User: The target is an acyl carrier protein from Paenibacillus: MTLKEIVADILAIPDKETIHEDLSPQNAPEWTSLKHIKLITTIEDTYKVKFSFKEVKSLKNLAAFITVLKSKGVSNEIFE

The starting binder is this antibody Fv: VH: QVQLQESGPGLVKPSETLSLTCTVSGFSISDNLVHWVRQAPGKGLEWLGVIGGDDFKSYNTPFTSRLTISVDTSKNQFSLKLSSVTAADTAVYYCAREEDFSFDHWGQGTLVTVSS VL: EIVLTQSPDFQSVTPKEKVTITCRASQSDDYDIHWYQQKPDQSPKLLIKHTSELASGIPSRFSGSGSGTDFTLTINSLEAEDAATYYCQQLDRVVATFGQGTKLEIK

Here is the predicted structure of the unmutated complex.
Amino acid sequence: MTLKEIVADILAIPDKETIHEDLSPQNAPEWTSLKHIKLITTIEDTYKVKFSFKEVKSLKNLAAFITVLKSKGVSNEIFE
Amino acid sequence: QVQLQESGPGLVKPSETLSLTCTVSGFSISDNLVHWVRQAPGKGLEWLGVIGGDDFKSYNTPFTSRLTISVDTSKNQFSLKLSSVTAADTAVYYCAREEDFSFDHWGQGTLVTVSS
Amino acid sequence: EIVLTQSPDFQSVTPKEKVTITCRASQSDDYDIHWYQQKPDQSPKLLIKHTSELASGIPSRFSGSGSGTDFTLTINSLEAEDAATYYCQQLDRVVATFGQGTKLEIK
Repeated sequence: MTLKEIVADILAIPDKETIHEDLSPQNAPEWTSLKHIKLITTIEDTYKVKFSFKEVKSLKNLAAFITVLKSKGVSNEIFE
Repeated sequence: QVQLQESGPGLVKPSETLSLTCTVSGFSISDNLVHWVRQAPGKGLEWLGVIGGDDFKSYNTPFTSRLTISVDTSKNQFSLKLSSVTAADTAVYYCAREEDFSFDHWGQGTLVTVSS
Repeated sequence: EIVLTQSPDFQSVTPKEKVTITCRASQSDDYDIHWYQQKPDQSPKLLIKHTSELASGIPSRFSGSGSGTDFTLTINSLEAEDAATYYCQQLDRVVATFGQGTKLEIK
């Protein structure tokens, strides 16, 4: 399951192709406090990673998720 | 204005089920998490579990066999049931809203005494 | 599983004094610590969030600091109304852990 698929599912975005790296709680009203926690936990469970607290604080937009996930060595195909 | 208010019976007999409700206002229950925390007389705070308005939930490990937390979005209510209670479950029970990883609003608390 | 240990458990203090309360985490996971104040017969109140950020409406005499495993709450000039029990807390995703509490009494 790709990162964009997870984001679209959790945020209830109809077309995952509209999702860009700059997507954030500030520009996406769908990205509520509840959804933010669900994104973190779902991504951790799906990709078998654990974000440190410093990393969790850094997760301010989709670009930040991509950066941290790459640093943890996840497969590049999830970013498609 | 954000408000949370706990309600339920003040006295529960041993071995029975404790049932509480948390009625909320001033925020959307679909957007937030609500936590349940208890405090035995003269003791510290003990986290019980969390629920979201979409029925997302997680329980503190020692309580997983006895604790049920639920939500009724039509009533703006979260509920807690704790089965098989003993005197050790006597406490003030709080609900609290989580915002930005901290508990920014708490209910007033409701004392539940487990006694025969 | 993380444990938060506060020091001291109890302290008798004089108004206008500087008071420091510590919270030690059993693991260094770079977690922020939140602080709550609980006055007798009242609900806890958020005091400090994210280690050092004052919650809305909290007097500037309160401050927080720390990193790693060691965190402090400081009251720079204690007032009589600060007599309360103080709790540190860590929130790991949705799992909350509280310290055992520090009770301050005014002498």

Where do they meet?

Expert: At a mostly helical site. The heavy chain covers target Thr32, Leu34, Ile37, Lys38 and Val56, while the light chain meets target Thr41, Glu44, Phe51, Phe53 and Lys57. Numbering is sequential along each chain, not by an antibody scheme. Every structure and outcome here is computed, with nothing measured.

User: What do heavy F101L in CDR-H3 and light D92E in CDR-L3 do together?

Expert: They are predicted to be very damaging. Heavy Phe101 rests on target Ile37 and Val56, while light Asp92 only grazes target Lys50. The variant cannot be placed reliably. Leucine may be too small for that hydrophobic patch, but neither mutation is tested alone. The start remains the reference, meaning the best design so far.

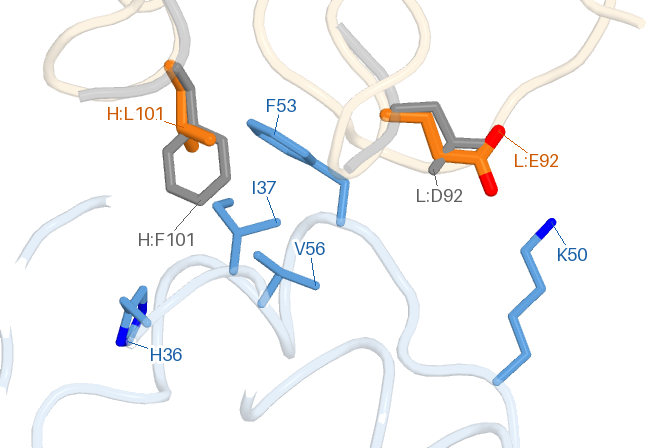
Heavy F101L and light D92E overlaid on the earlier pose near target Ile37, Lys50 and Val56, with old side chains gray, new ones orange and target residues blue. Here and below, any dashes link polar atoms that lie close in one sampled model; the text goes by what most predictions agree on, which may be fewer bonds.

User: And heavy G53W in CDR-H2 with light R93Y in CDR-L3?

Expert: This variant is expected to be a much weaker binder. Light Arg93 lies against target Thr41, forms a salt bridge with Glu44 and hydrogen-bonds to the Phe51 backbone. Heavy Gly53 just brushes target Leu34. No dependable pose emerges afterward, so the lost charge and the bulky tryptophan are both suspects.

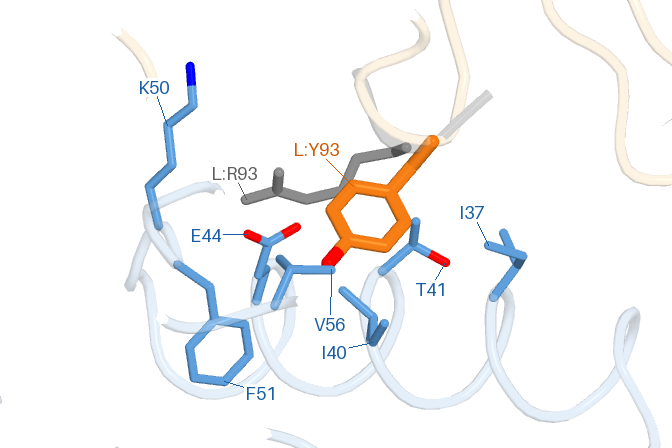
Light R93Y overlaid on the earlier pose, near target Thr41, Glu44 and Phe51.

User: What about light Y31M in CDR-L1 with light R93K?

Expert: The pair is predicted to strengthen binding and becomes the reference. Methionine takes over tyrosine's contact with target Phe53. Lysine keeps the bonds to target Glu44 and Phe51 while settling against both and Ile40, perhaps because its slimmer tip fits better. Elsewhere, heavy Phe56 gains contact with target Ile37, heavy Phe101 with target His36, and light Ile2 with target Phe53. This step alone cannot divide the credit.

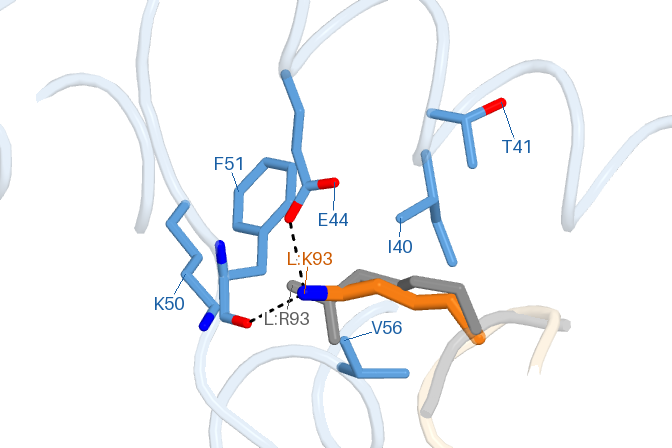
Light R93K beside target Ile40, Glu44 and Phe51.

User: How does heavy D31S in CDR-H1 fare?

Expert: It is predicted to be advantageous and is carried forward. Serine keeps aspartate's packing against target Thr32 and its backbone hydrogen bond with Leu34, and trades a hydrogen bond to Thr32 for a backbone one with Ser33. A small neutral residue may let the backbones pair more closely. The gain comes despite lost contacts between heavy Phe56 and target Leu34, heavy Glu99 and target Ser33, and light Asp32 and target Lys57.

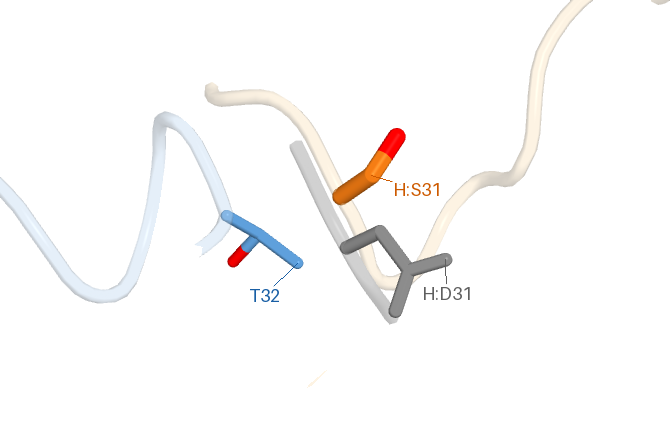
Heavy D31S beside target Thr32.

User: Does light L91I in CDR-L3 matter?

Expert: It is predicted to be tolerated, with no clear gain, so the reference stays. Either isomer only skims target Phe53. Light Asp32 regains its salt bridge with target Lys57 and heavy Asp54 leans on target Lys38, while light His50 loses touch with target Lys57.

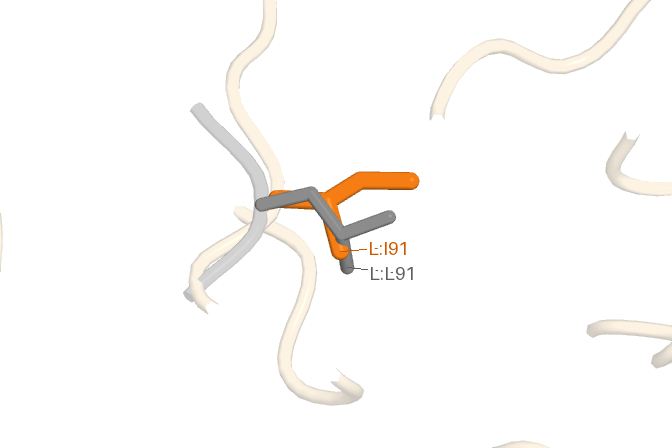
Light L91I, with no target residue close enough to draw.

User: And heavy S30H in CDR-H1?

Expert: This mutation is predicted to be helpful and joins the reference. Serine and histidine both make only glancing contact with target Thr32 and Leu34, so the contacts do not explain the improvement.

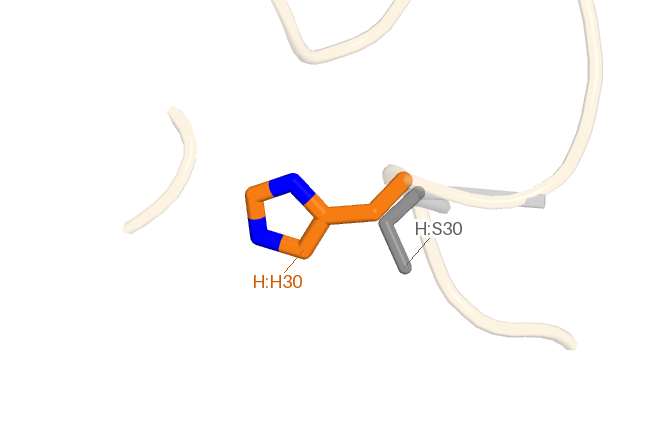
Heavy S30H, with no target residue in drawing range.

User: What happens with light M31W and K93I?

Expert: They are predicted to weaken binding greatly. In the reference, light Met31 touches target Phe53, and light Lys93 bonds to target Glu44 and Phe51. The variant has no trustworthy pose. Isoleucine's side chain cannot make those bonds, and tryptophan may crowd its neighbors, so either could be responsible.

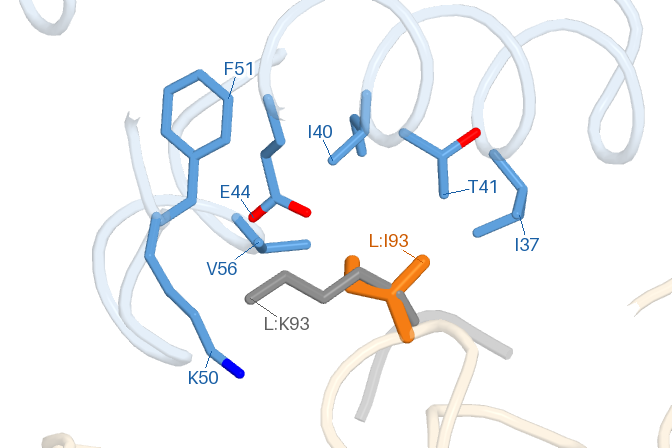
Light K93I near target Ile40, Glu44 and Phe51.

User: What about light D30S in CDR-L1?

Expert: It is predicted to be harmful. Aspartate sits at the fringe of target Phe53 and Lys54. Serine makes fuller contact with that lysine, but heavy Phe101 loses target His36. A negative charge near the lysine may be worth more than the added packing.

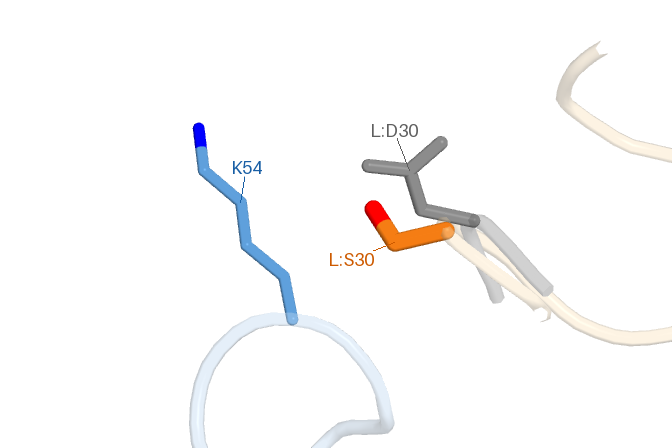
Light D30S beside target Lys54.

User: And heavy S102Y in CDR-H3?

Expert: It is predicted to be harmless, leaving the reference unchanged. Neither residue holds a steady target contact, which probably explains why the ring is accepted. Light Ser28 picks up target Phe53, while heavy Phe101 lets go of target His36.

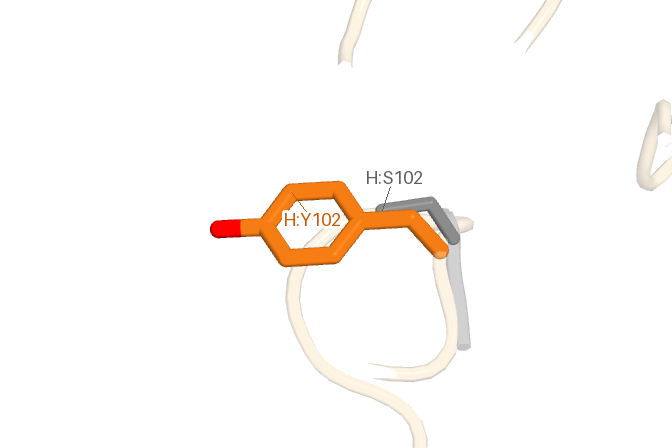
Heavy S102Y, with no target residue near enough to show.

User: What does light K93Y do alone?

Expert: It is predicted to be severely damaging. Tyrosine lies against target Ile37, Ile40 and Val56 and hydrogen-bonds to Glu44, but lysine's salt bridge and its bond to the target Phe51 backbone disappear. Heavy Phe101 also loses target His36 and Ile37, and heavy Phe56 loses target Lys38. Hydrophobic contact apparently cannot replace the charged tip.

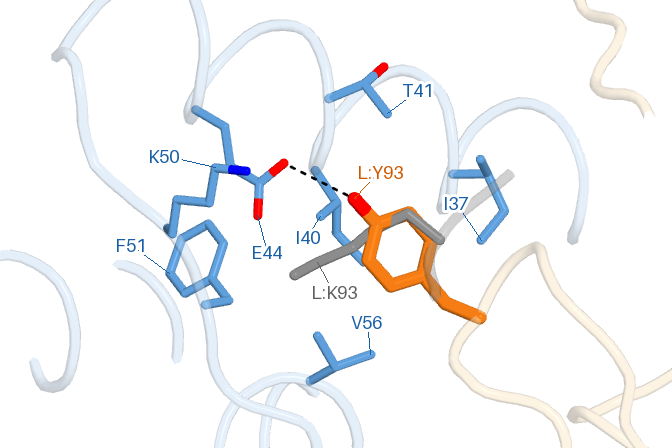
Light K93Y among target Ile37, Ile40, Glu44 and Val56.

User: How about heavy N32V in CDR-H1 with heavy F56D in CDR-H2?

Expert: The result is expected to be a far weaker binder. Heavy Asn32 lightly touches target Ser33 and Leu34, and heavy Phe56 lies along target Lys38. Aspartate could in principle pair with that lysine, but the variant's placement is too uncertain to tell. Losing the ring or disturbing CDR-H1 might explain the drop.

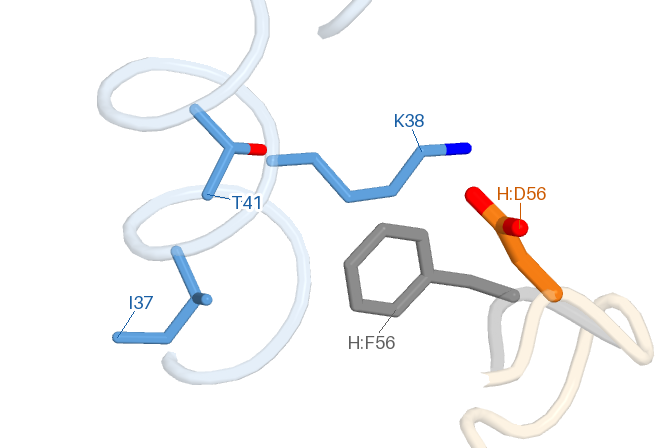
Heavy F56D overlaid on the earlier pose, near target Ile37, Lys38 and Thr41.

User: What if light K93R restores the arginine?

Expert: That is predicted to weaken binding. Arginine keeps the salt bridge to target Glu44 and the bond to the Phe51 backbone, but lacks lysine's packing against those residues, Ile40 and Thr41. Heavy Phe56 also leaves target Lys38. This suggests that shape matters alongside charge, and that lysine contributes to the earlier paired gain.

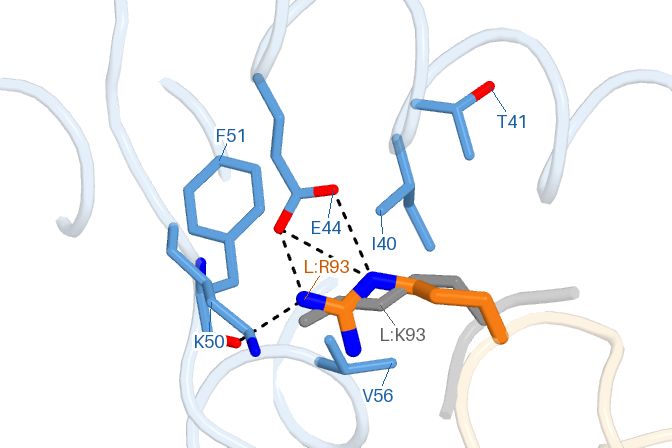
Light K93R beside target Ile40, Thr41, Glu44 and Phe51.

User: And heavy S58F in CDR-H2?

Expert: It is predicted to be tolerated, about level with the reference, and is not kept. Neither side chain engages the target consistently.

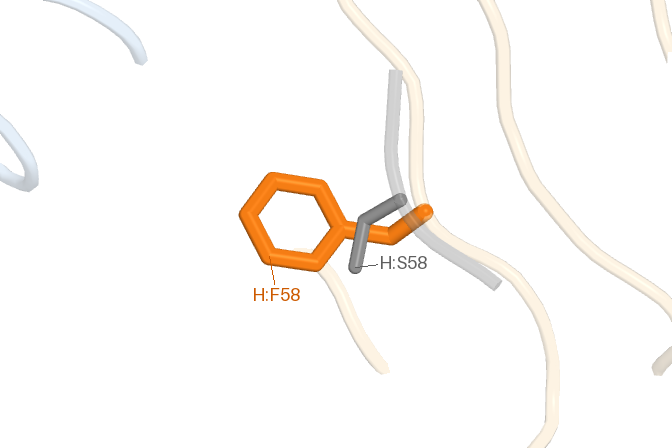
Heavy S58F, with no target residue close enough to appear.

User: What does light D32K in CDR-L1 do?

Expert: The charge reversal is predicted to be very harmful. Aspartate only grazes target Phe53 and Lys57, whereas lysine rests on Phe53 and may repel Lys57. Heavy Asp100 gains a salt bridge with target Lys57, but light Lys93 ends up near the like-charged target Lys50. Heavy Phe56, heavy Phe101 and light Ile2 also lose packing.

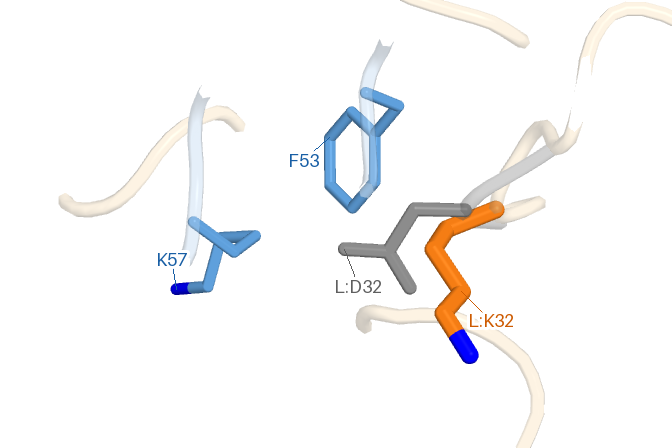
Light D32K beside target Phe53 and Lys57.

User: What about heavy F101M with light D29Q in CDR-L1?

Expert: Together they are predicted to weaken binding sharply. Heavy Phe101 spans target His36, Ile37 and Val56, while methionine holds only Ile37. Glutamine contacts target Phe53 more fully than aspartate does, and light Lys93 reaches target Val56, but heavy Phe56 and light Ile2 lose their contacts. The missing ring is a plausible cause, though the lost negative charge may also count.

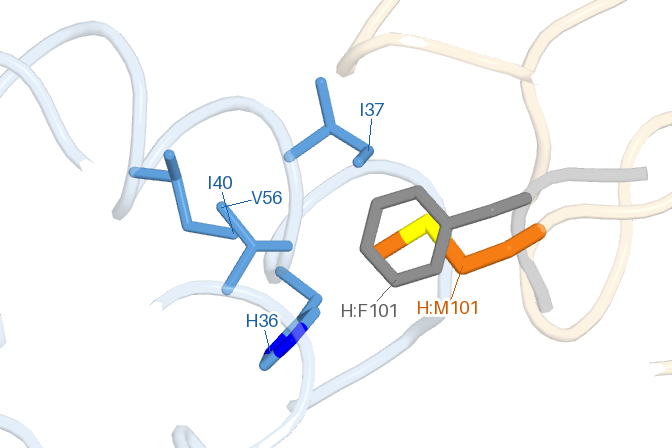
Heavy F101M near target His36, Ile37 and Val56.

User: And heavy F101Y with light K93I?

Expert: This step is predicted to be highly damaging. Tyrosine keeps target Ile37 and Val56 but loses His36. Isoleucine sits against target Ile37, Ile40 and Val56 without lysine's bonds to Glu44 and Phe51. That loss echoes light K93Y, although the heavy mutation may share the blame.

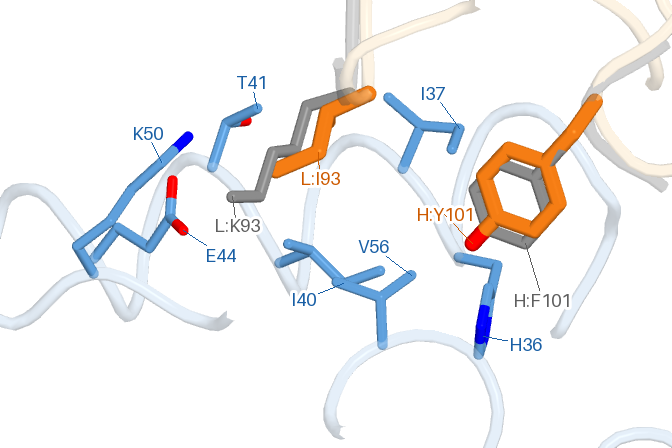
Light K93I and heavy F101Y among target His36, Ile37, Ile40, Glu44 and Val56.

User: Which design is best overall?

Expert: The one carrying heavy S30H and D31S with light Y31M and R93K, which is expected to be a much stronger binder than the start and has a confidently modelled interface.

Its sequence is: VH: QVQLQESGPGLVKPSETLSLTCTVSGFSIHSNLVHWVRQAPGKGLEWLGVIGGDDFKSYNTPFTSRLTISVDTSKNQFSLKLSSVTAADTAVYYCAREEDFSFDHWGQGTLVTVSS VL: EIVLTQSPDFQSVTPKEKVTITCRASQSDDMDIHWYQQKPDQSPKLLIKHTSELASGIPSRFSGSGSGTDFTLTINSLEAEDAATYYCQQLDKVVATFGQGTKLEIK

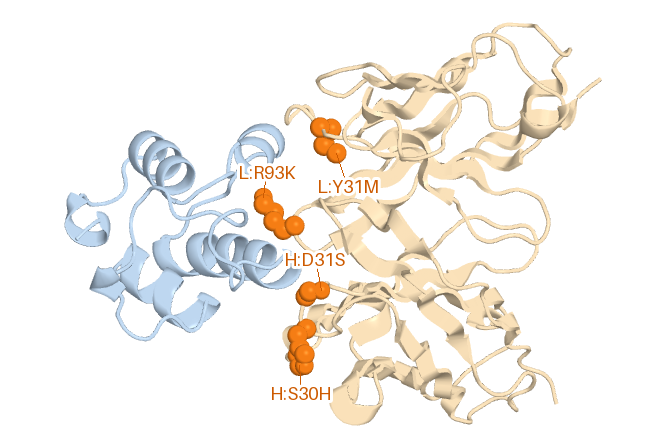
The final complex, with the target pale blue, the binder pale orange and side chains that differ from the start as orange spheres.

User: What does this target want from a binder?

Expert: The predictions favor lysine at light 93, lying along target Ile40 and Thr41 and bonding to Glu44 and the Phe51 backbone. Arginine does less well, and every variant uncharged there fares far worse. They also favor a small serine at heavy 31, whose backbone pairs with target Ser33 and Leu34, and, for unclear reasons, histidine at heavy 30.

Phenylalanine seems preferred at heavy 101, over target His36, Ile37 and Val56, and at heavy 56, against target Lys38, though both are only replaced in paired mutations. Heavy Leu33 covers target Leu34 and Ile37, heavy Asp54 pairs with target Lys38, and light Ile2, Met31 and Asp92 surround target Phe53.

The predictions argue against giving up those rings or the charge at light 93, and against removing the negative charge at light 30 or reversing it at light 32, near target Lys54 and Lys57.